An aspartate set among the rings of a tryptophan, a tyrosine and a histidine is the most distinctive residue of this site. It belongs to a Chloroflexota protein containing a mycothiol-dependent maleylpyruvate isomerase metal-binding domain, and the sequence used here may cover only one domain of it.

Target: MNMETVVEMIRMDRVEWDLLTGILDDHPHHNLHGSGSPWTSRDVYAHLARWISYSNNDMEACCAGREISPPIENIEEMNSGWHQEDSRMTLAEARQKAHDAFNRRILIIQSIRPDRWNKDLEKIARYDGVGHLSAHRSYINI

The starting design is a minibinder of 69 residues: KLTLAELRRLADEVARDDLSEPPDASRSVNQAFFDFIEELEDRIEAGEDVDEDDVEEVADEFLEWLEER

Every structure here is predicted, and changes in binding are judged by a computed score for the interface, with nothing measured at the bench.

The binder meets the target with two helices and the loop between them. Its first helix lies against target Glu8, Met12, Glu122, Arg126 and Val130, and its loop passes target Tyr139. Its second helix begins near target Trp39, runs past that aspartate, Asp128, and continues to target Lys123 and Lys119. All mutations are in the binder.

The first round tries R9H, and predicted binding is essentially unchanged. Arg9, on the binder's first helix, rests against target Glu8, and histidine does the same. The arginine makes no salt bridge there, which may be why its charge is dispensable. The starting design stays.

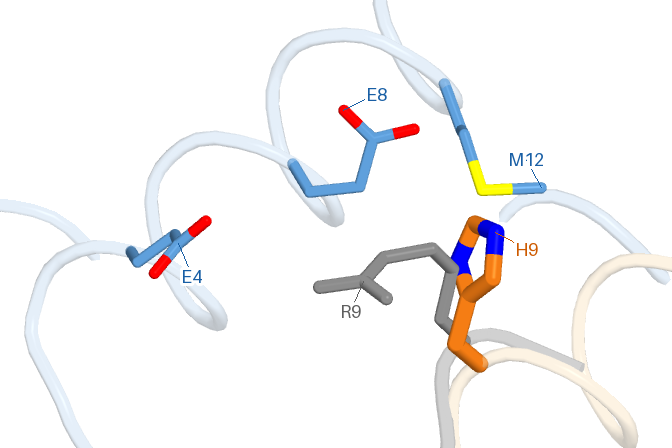
R9H, with the old side chain in gray, the new one in orange and target Glu4, Glu8 and Met12 in blue. Here and below, any dashes link polar atoms that lie close in one sampled model; the text follows the consensus of the predictions, so the two can differ.

R27V, in the second helix, brings a large predicted loss. Binder Arg27 lies against target Trp51, Tyr127 and His132 and forms a salt bridge with Asp128. Arginine suits such a pocket, since its flat, charged tip can sit against rings while pairing with a carboxylate. Valine has neither the reach nor the charge, and the variant cannot be placed reliably on the target.

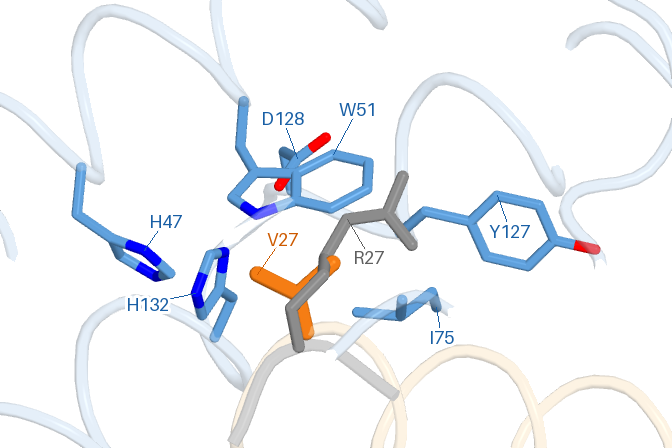
R27V laid onto the earlier design's pose, among target Trp51, Tyr127, Asp128 and His132.

Round three combines E21P and E38L, leaving predicted binding about where it was. In the binder's loop, Glu21 only grazes target Ala135 and Tyr139, whereas proline settles against Ala135. On the second helix, Leu38 gives up the glutamate's salt bridge to target Lys123, and binder Asp35 loses its own bridge to that lysine. Either these pairs matter little or the proline compensates. Neither mutation is kept.

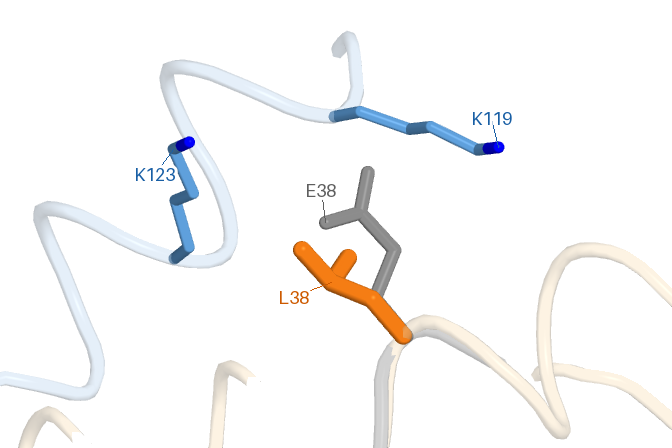
E38L beside target Lys119 and Lys123.

With E21I and N30I together, predicted binding is reduced. Binder Asn30 hydrogen-bonds to the backbone of target Arg126 and Tyr127 while fitting against Gly131 and His132. Isoleucine occupies the same spot but cannot make those bonds. Binder Ile21 meanwhile leans on target Ala135, and binder Pro23 slips off target Trp39. The missing hydrogen bonds are a plausible cause, though the two mutations are not separated.

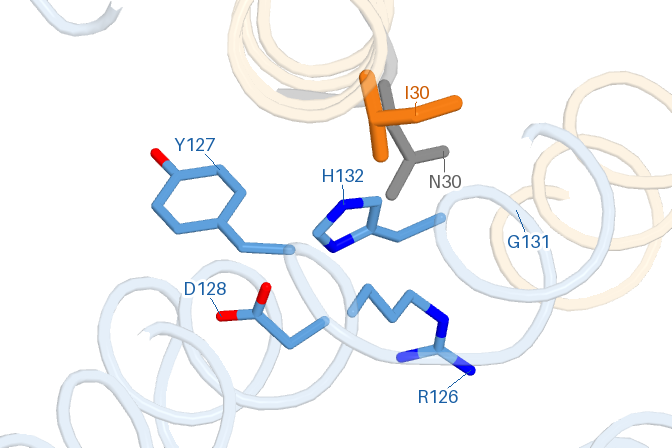
N30I with target Arg126, Tyr127, Gly131 and His132.

Next comes R27G, which is far inferior by the score. Glycine removes the side chain altogether, and with it the means of reaching target Asp128 and the surrounding rings. As with valine, no dependable binding mode emerges. Both results suggest that the arginine anchors the complex.

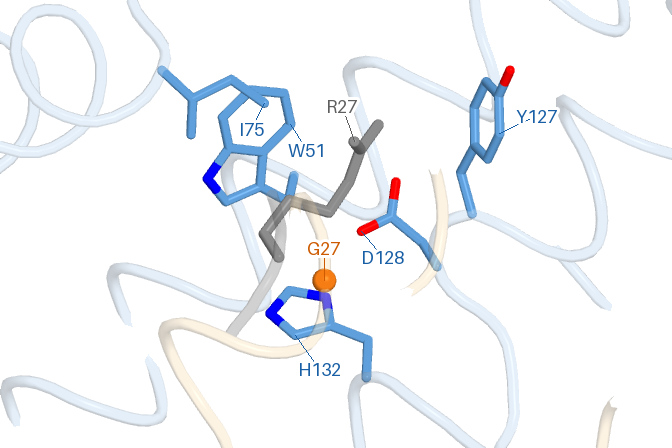
R27G superimposed on the earlier design's pose, with target Trp51, Ile75, Tyr127, Asp128 and His132.

Pairing D18E with P23G gives a predicted loss. Binder position 18 has no lasting contact with the target as either acid. Pro23, at the start of the second helix, nestles against target His33, Trp39 and Tyr139, while glycine merely brushes that area. The bridge from binder Asp35 to target Lys123 also goes. Losing the proline's ring and rigidity seems the likelier cause, but it is not tested alone here.

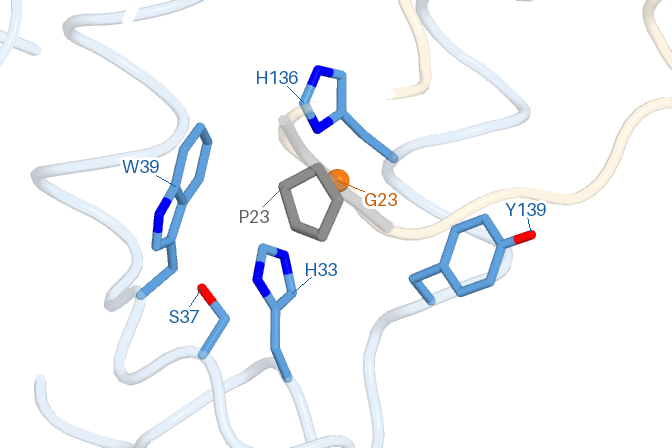
P23G near target His33, Trp39, His136 and Tyr139.

Round seven introduces R9I and F34Y, and predicted binding is improved. Binder Ile9 keeps the contact with target Glu8 and adds Thr5, a turn away on the same target helix. On the binder's second helix, Tyr34 lies against target Arg126 as the phenylalanine did. The branched isoleucine may fit more snugly, or the tyrosine may be a better partner for arginine, and neither can take sole credit. The double mutant becomes the best design so far.

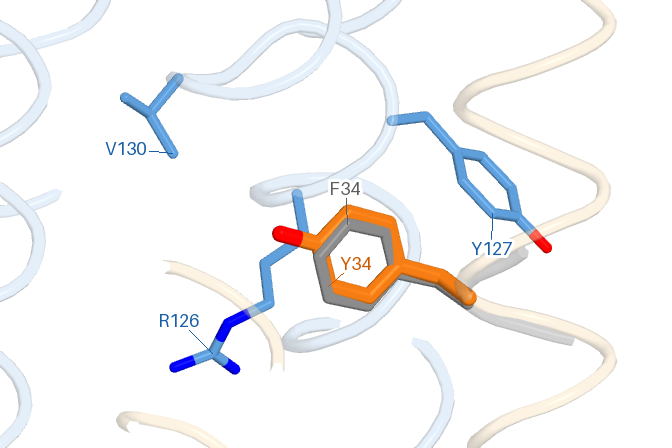
F34Y alongside target Arg126, Tyr127 and Val130.

On that background, A5T with R16Y is inferior by the score. Binder position 5 hardly reaches the target as alanine or threonine. Further along the first helix, Arg16 contacts target Met12 and Val130, and its backbone hydrogen-bonds to Ser134. Tyrosine keeps Val130 and meets target Glu16, but loses Met12 and the hydrogen bond, and binder Ile9 leaves target Glu8. The bulky ring may be unseating the helix, although the threonine could contribute.

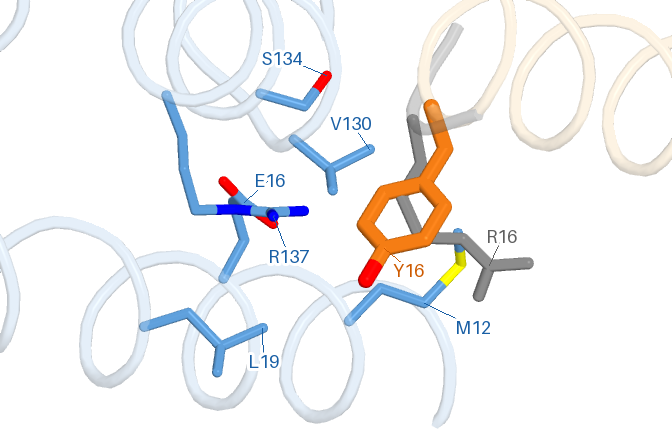
R16Y amid target Met12, Glu16, Val130 and Ser134.

R8K and S28N together produce no clear predicted gain or loss. Binder Lys8 preserves the arginine's salt bridge to target Glu122, while its packing shifts from Glu122 and Arg126 to target Thr5. Binder Asn28 sits on target Ile75 just as serine did. Elsewhere, binder Ser20 gains a hydrogen bond to target Ser138, and binder Ser26 loses one to target His132. The exchanges appear to balance, and the pair is set aside.

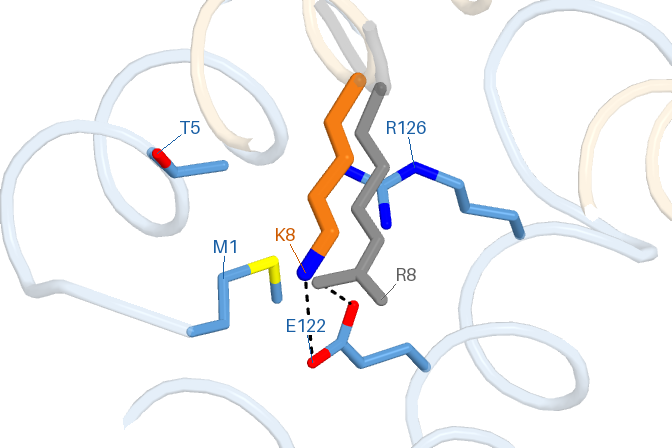
R8K with target Met1, Thr5, Glu122 and Arg126.

In round ten, Y34L sharply reduces predicted binding. Binder Tyr34 offers a flat face to target Arg126, and with leucine there the complex has no trustworthy arrangement. Since phenylalanine and tyrosine both serve, the position probably needs an aromatic ring, perhaps for a cation–π interaction that an aliphatic side chain cannot supply.

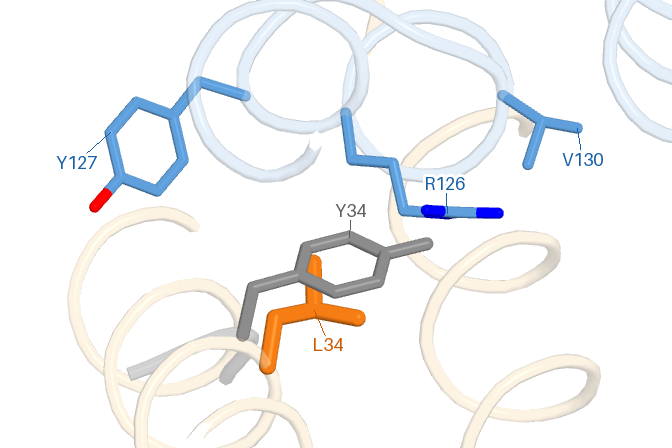
Y34L laid onto the earlier design's pose, next to target Arg126, Tyr127 and Val130.

P23K results in a predicted loss. Where proline touches target His33, Trp39 and Tyr139, lysine retains only Tyr139. Its neighbours loosen too: binder Pro22 leaves Tyr139, and binder Ser26 loses its hydrogen bond to target His132 and its packing against His136. A flexible, charged chain seems a poor substitute for a compact ring in this aromatic corner.

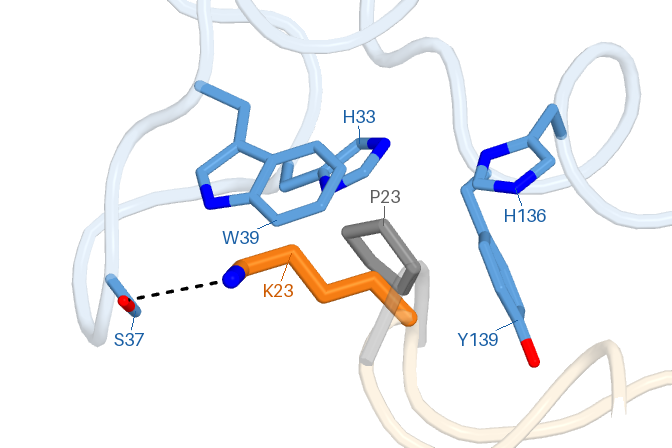
P23K among target His33, Trp39, His136 and Tyr139.

The combination of P23F and S26I is far inferior by the score. Binder Phe23 contacts target Trp39 and Tyr139 and makes a backbone hydrogen bond to the latter, but misses His33. A turn along the helix, Ser26 hydrogen-bonds to target His132 and His136, and isoleucine replaces those bonds with nonpolar contact against Ala135, His136 and Tyr139. Extra bulk and histidines deprived of a polar partner could both be costly, in unknown shares.

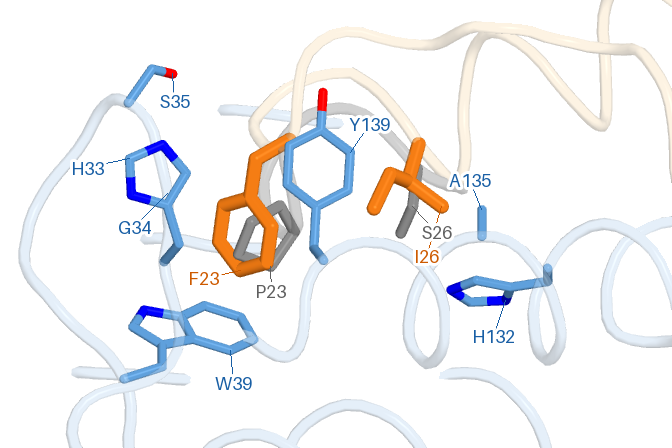
P23F and S26I with target His33, Trp39, His132, Ala135 and Tyr139.

Round thirteen makes D12E and E21D, and the predicted loss is large. On the first helix, binder Glu12 keeps the aspartate's salt bridge to target Arg126 and its contacts with target Met12 and Val130, even adding Met9. Binder Asp21 remains as peripheral as the glutamate was. Binder Ser26 eases off target His136 and binder Glu41 nears the like-charged target Glu122, but the contacts do not explain a loss this size.

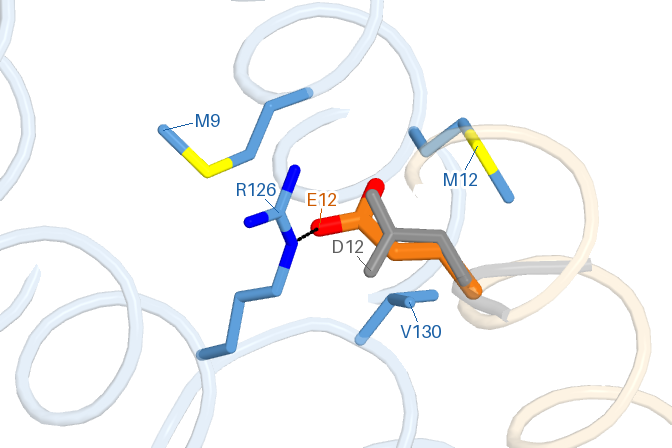
D12E against target Met9, Met12, Arg126 and Val130.

With P23R, predicted binding is reduced. Arginine preserves the proline's contacts with target His33, Trp39 and Tyr139 and adds a hydrogen bond to the backbone of Ser37, though binder Ser26 loosens from its histidines as it did with lysine. Touching the same residues is apparently not enough. Every variant lacking Pro23 has fared worse, which suggests that its constrained backbone helps set the start of the helix.

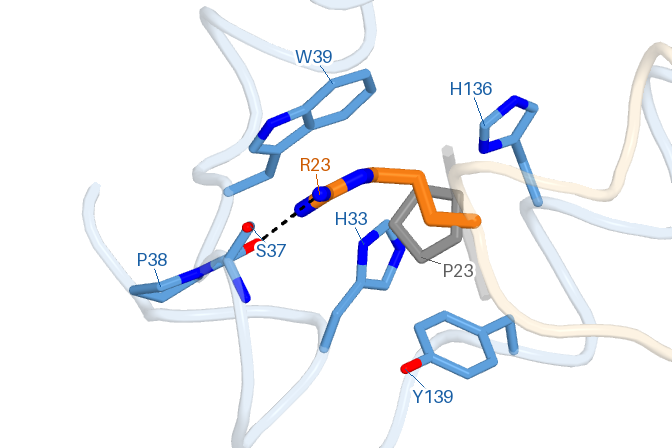
P23R beside target His33, Ser37, Trp39 and Tyr139.

E21L on its own is inferior by the score to the best design so far. Like glutamate, leucine in this loop position only skims target Ala135 and Tyr139. Binder Ser26 loses its hydrogen bond to target His132, but that also happens in round nine without a net penalty, so the contacts leave the cause unclear.

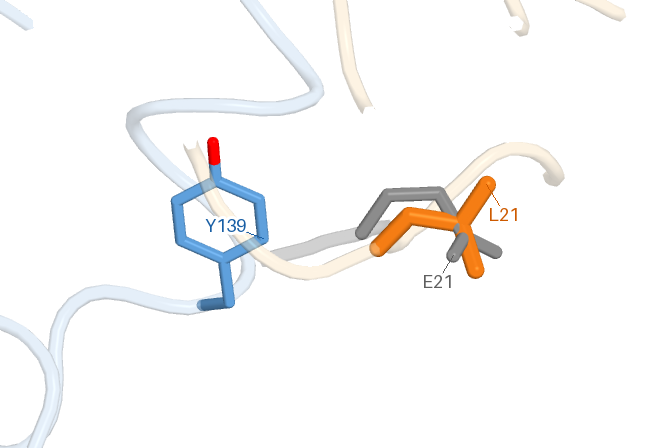
E21L near target Tyr139.

Round sixteen tries A5D and yields a predicted gain. Binder Ala5 scarcely reaches target Asn2 and Thr5. Aspartate hydrogen-bonds to both the backbone and the side chain of Asn2 and rests against Thr5. A short carboxylate is well suited to the exposed amides near the start of a target helix, and this apparently outweighs its closeness to target Glu122. The binder's loop also draws in, with Leu19 meeting target Ala135 and Ser20 bonding to the backbone of target Tyr139. The mutation is carried forward.

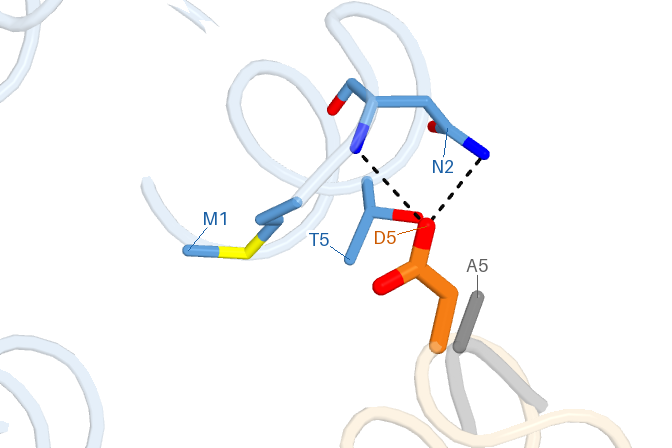
A5D with target Met1, Asn2 and Thr5.

N30W, added to that design, greatly reduces predicted binding. Binder Asn30 sits close against target Gly131 while bonding to the backbone of Arg126 and Tyr127. Tryptophan probably cannot fit there or reproduce those bonds, and the variant finds no convincing placement. This agrees with the loss in the round that included isoleucine at this position.

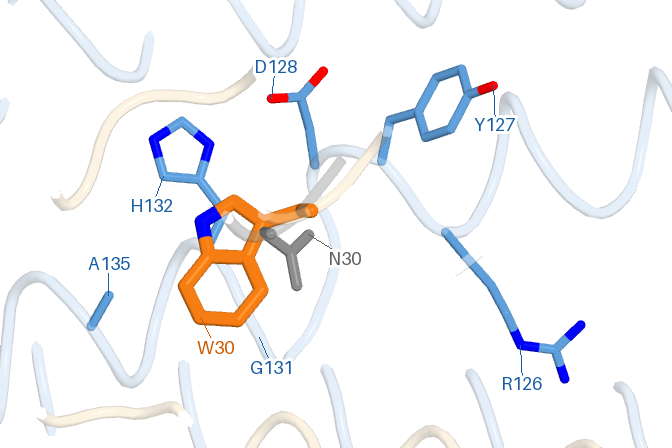
N30W superimposed on the earlier design's pose, with target Arg126, Tyr127, Gly131 and His132.

The best design overall is the one from round sixteen, carrying A5D, R9I and F34Y. It is far superior to the start by the score, and its interface is predicted with confidence.

Final design: KLTLDELRILADEVARDDLSEPPDASRSVNQAFYDFIEELEDRIEAGEDVDEDDVEEVADEFLEWLEER

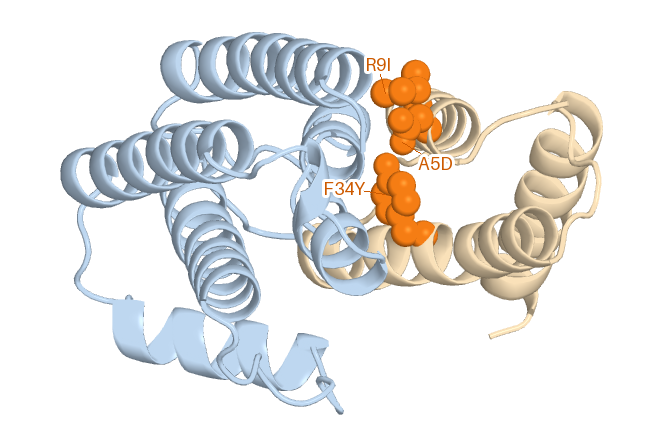
The whole final complex, with the target in pale blue, the binder in pale orange and the side chains from A5D, R9I and F34Y as orange spheres.

The predictions favor a binder whose second helix carries the core of the interface. That means an arginine at 27 to reach target Asp128 among the aromatic rings, a small amide at 30 to bond to the target backbone, and an aromatic ring at 34 against target Arg126. Proline is preferred at 23, and probably a small polar residue at 26 beside target His132 and His136. On the first helix, the predictions favor aspartate at 5 for target Asn2, and isoleucine at 9 at least in company with Tyr34. Binder Asp12 and Arg16 are worth retaining, though the evidence for each comes from paired mutations.

There appears to be some latitude at binder positions 8, 28 and 38, while position 21 is less free than its sparse contacts suggest. The predictions argue against shortening Arg27, removing the ring at 34, replacing Pro23, or putting bulky hydrophobic side chains where Ser26 and Asn30 make close hydrogen bonds.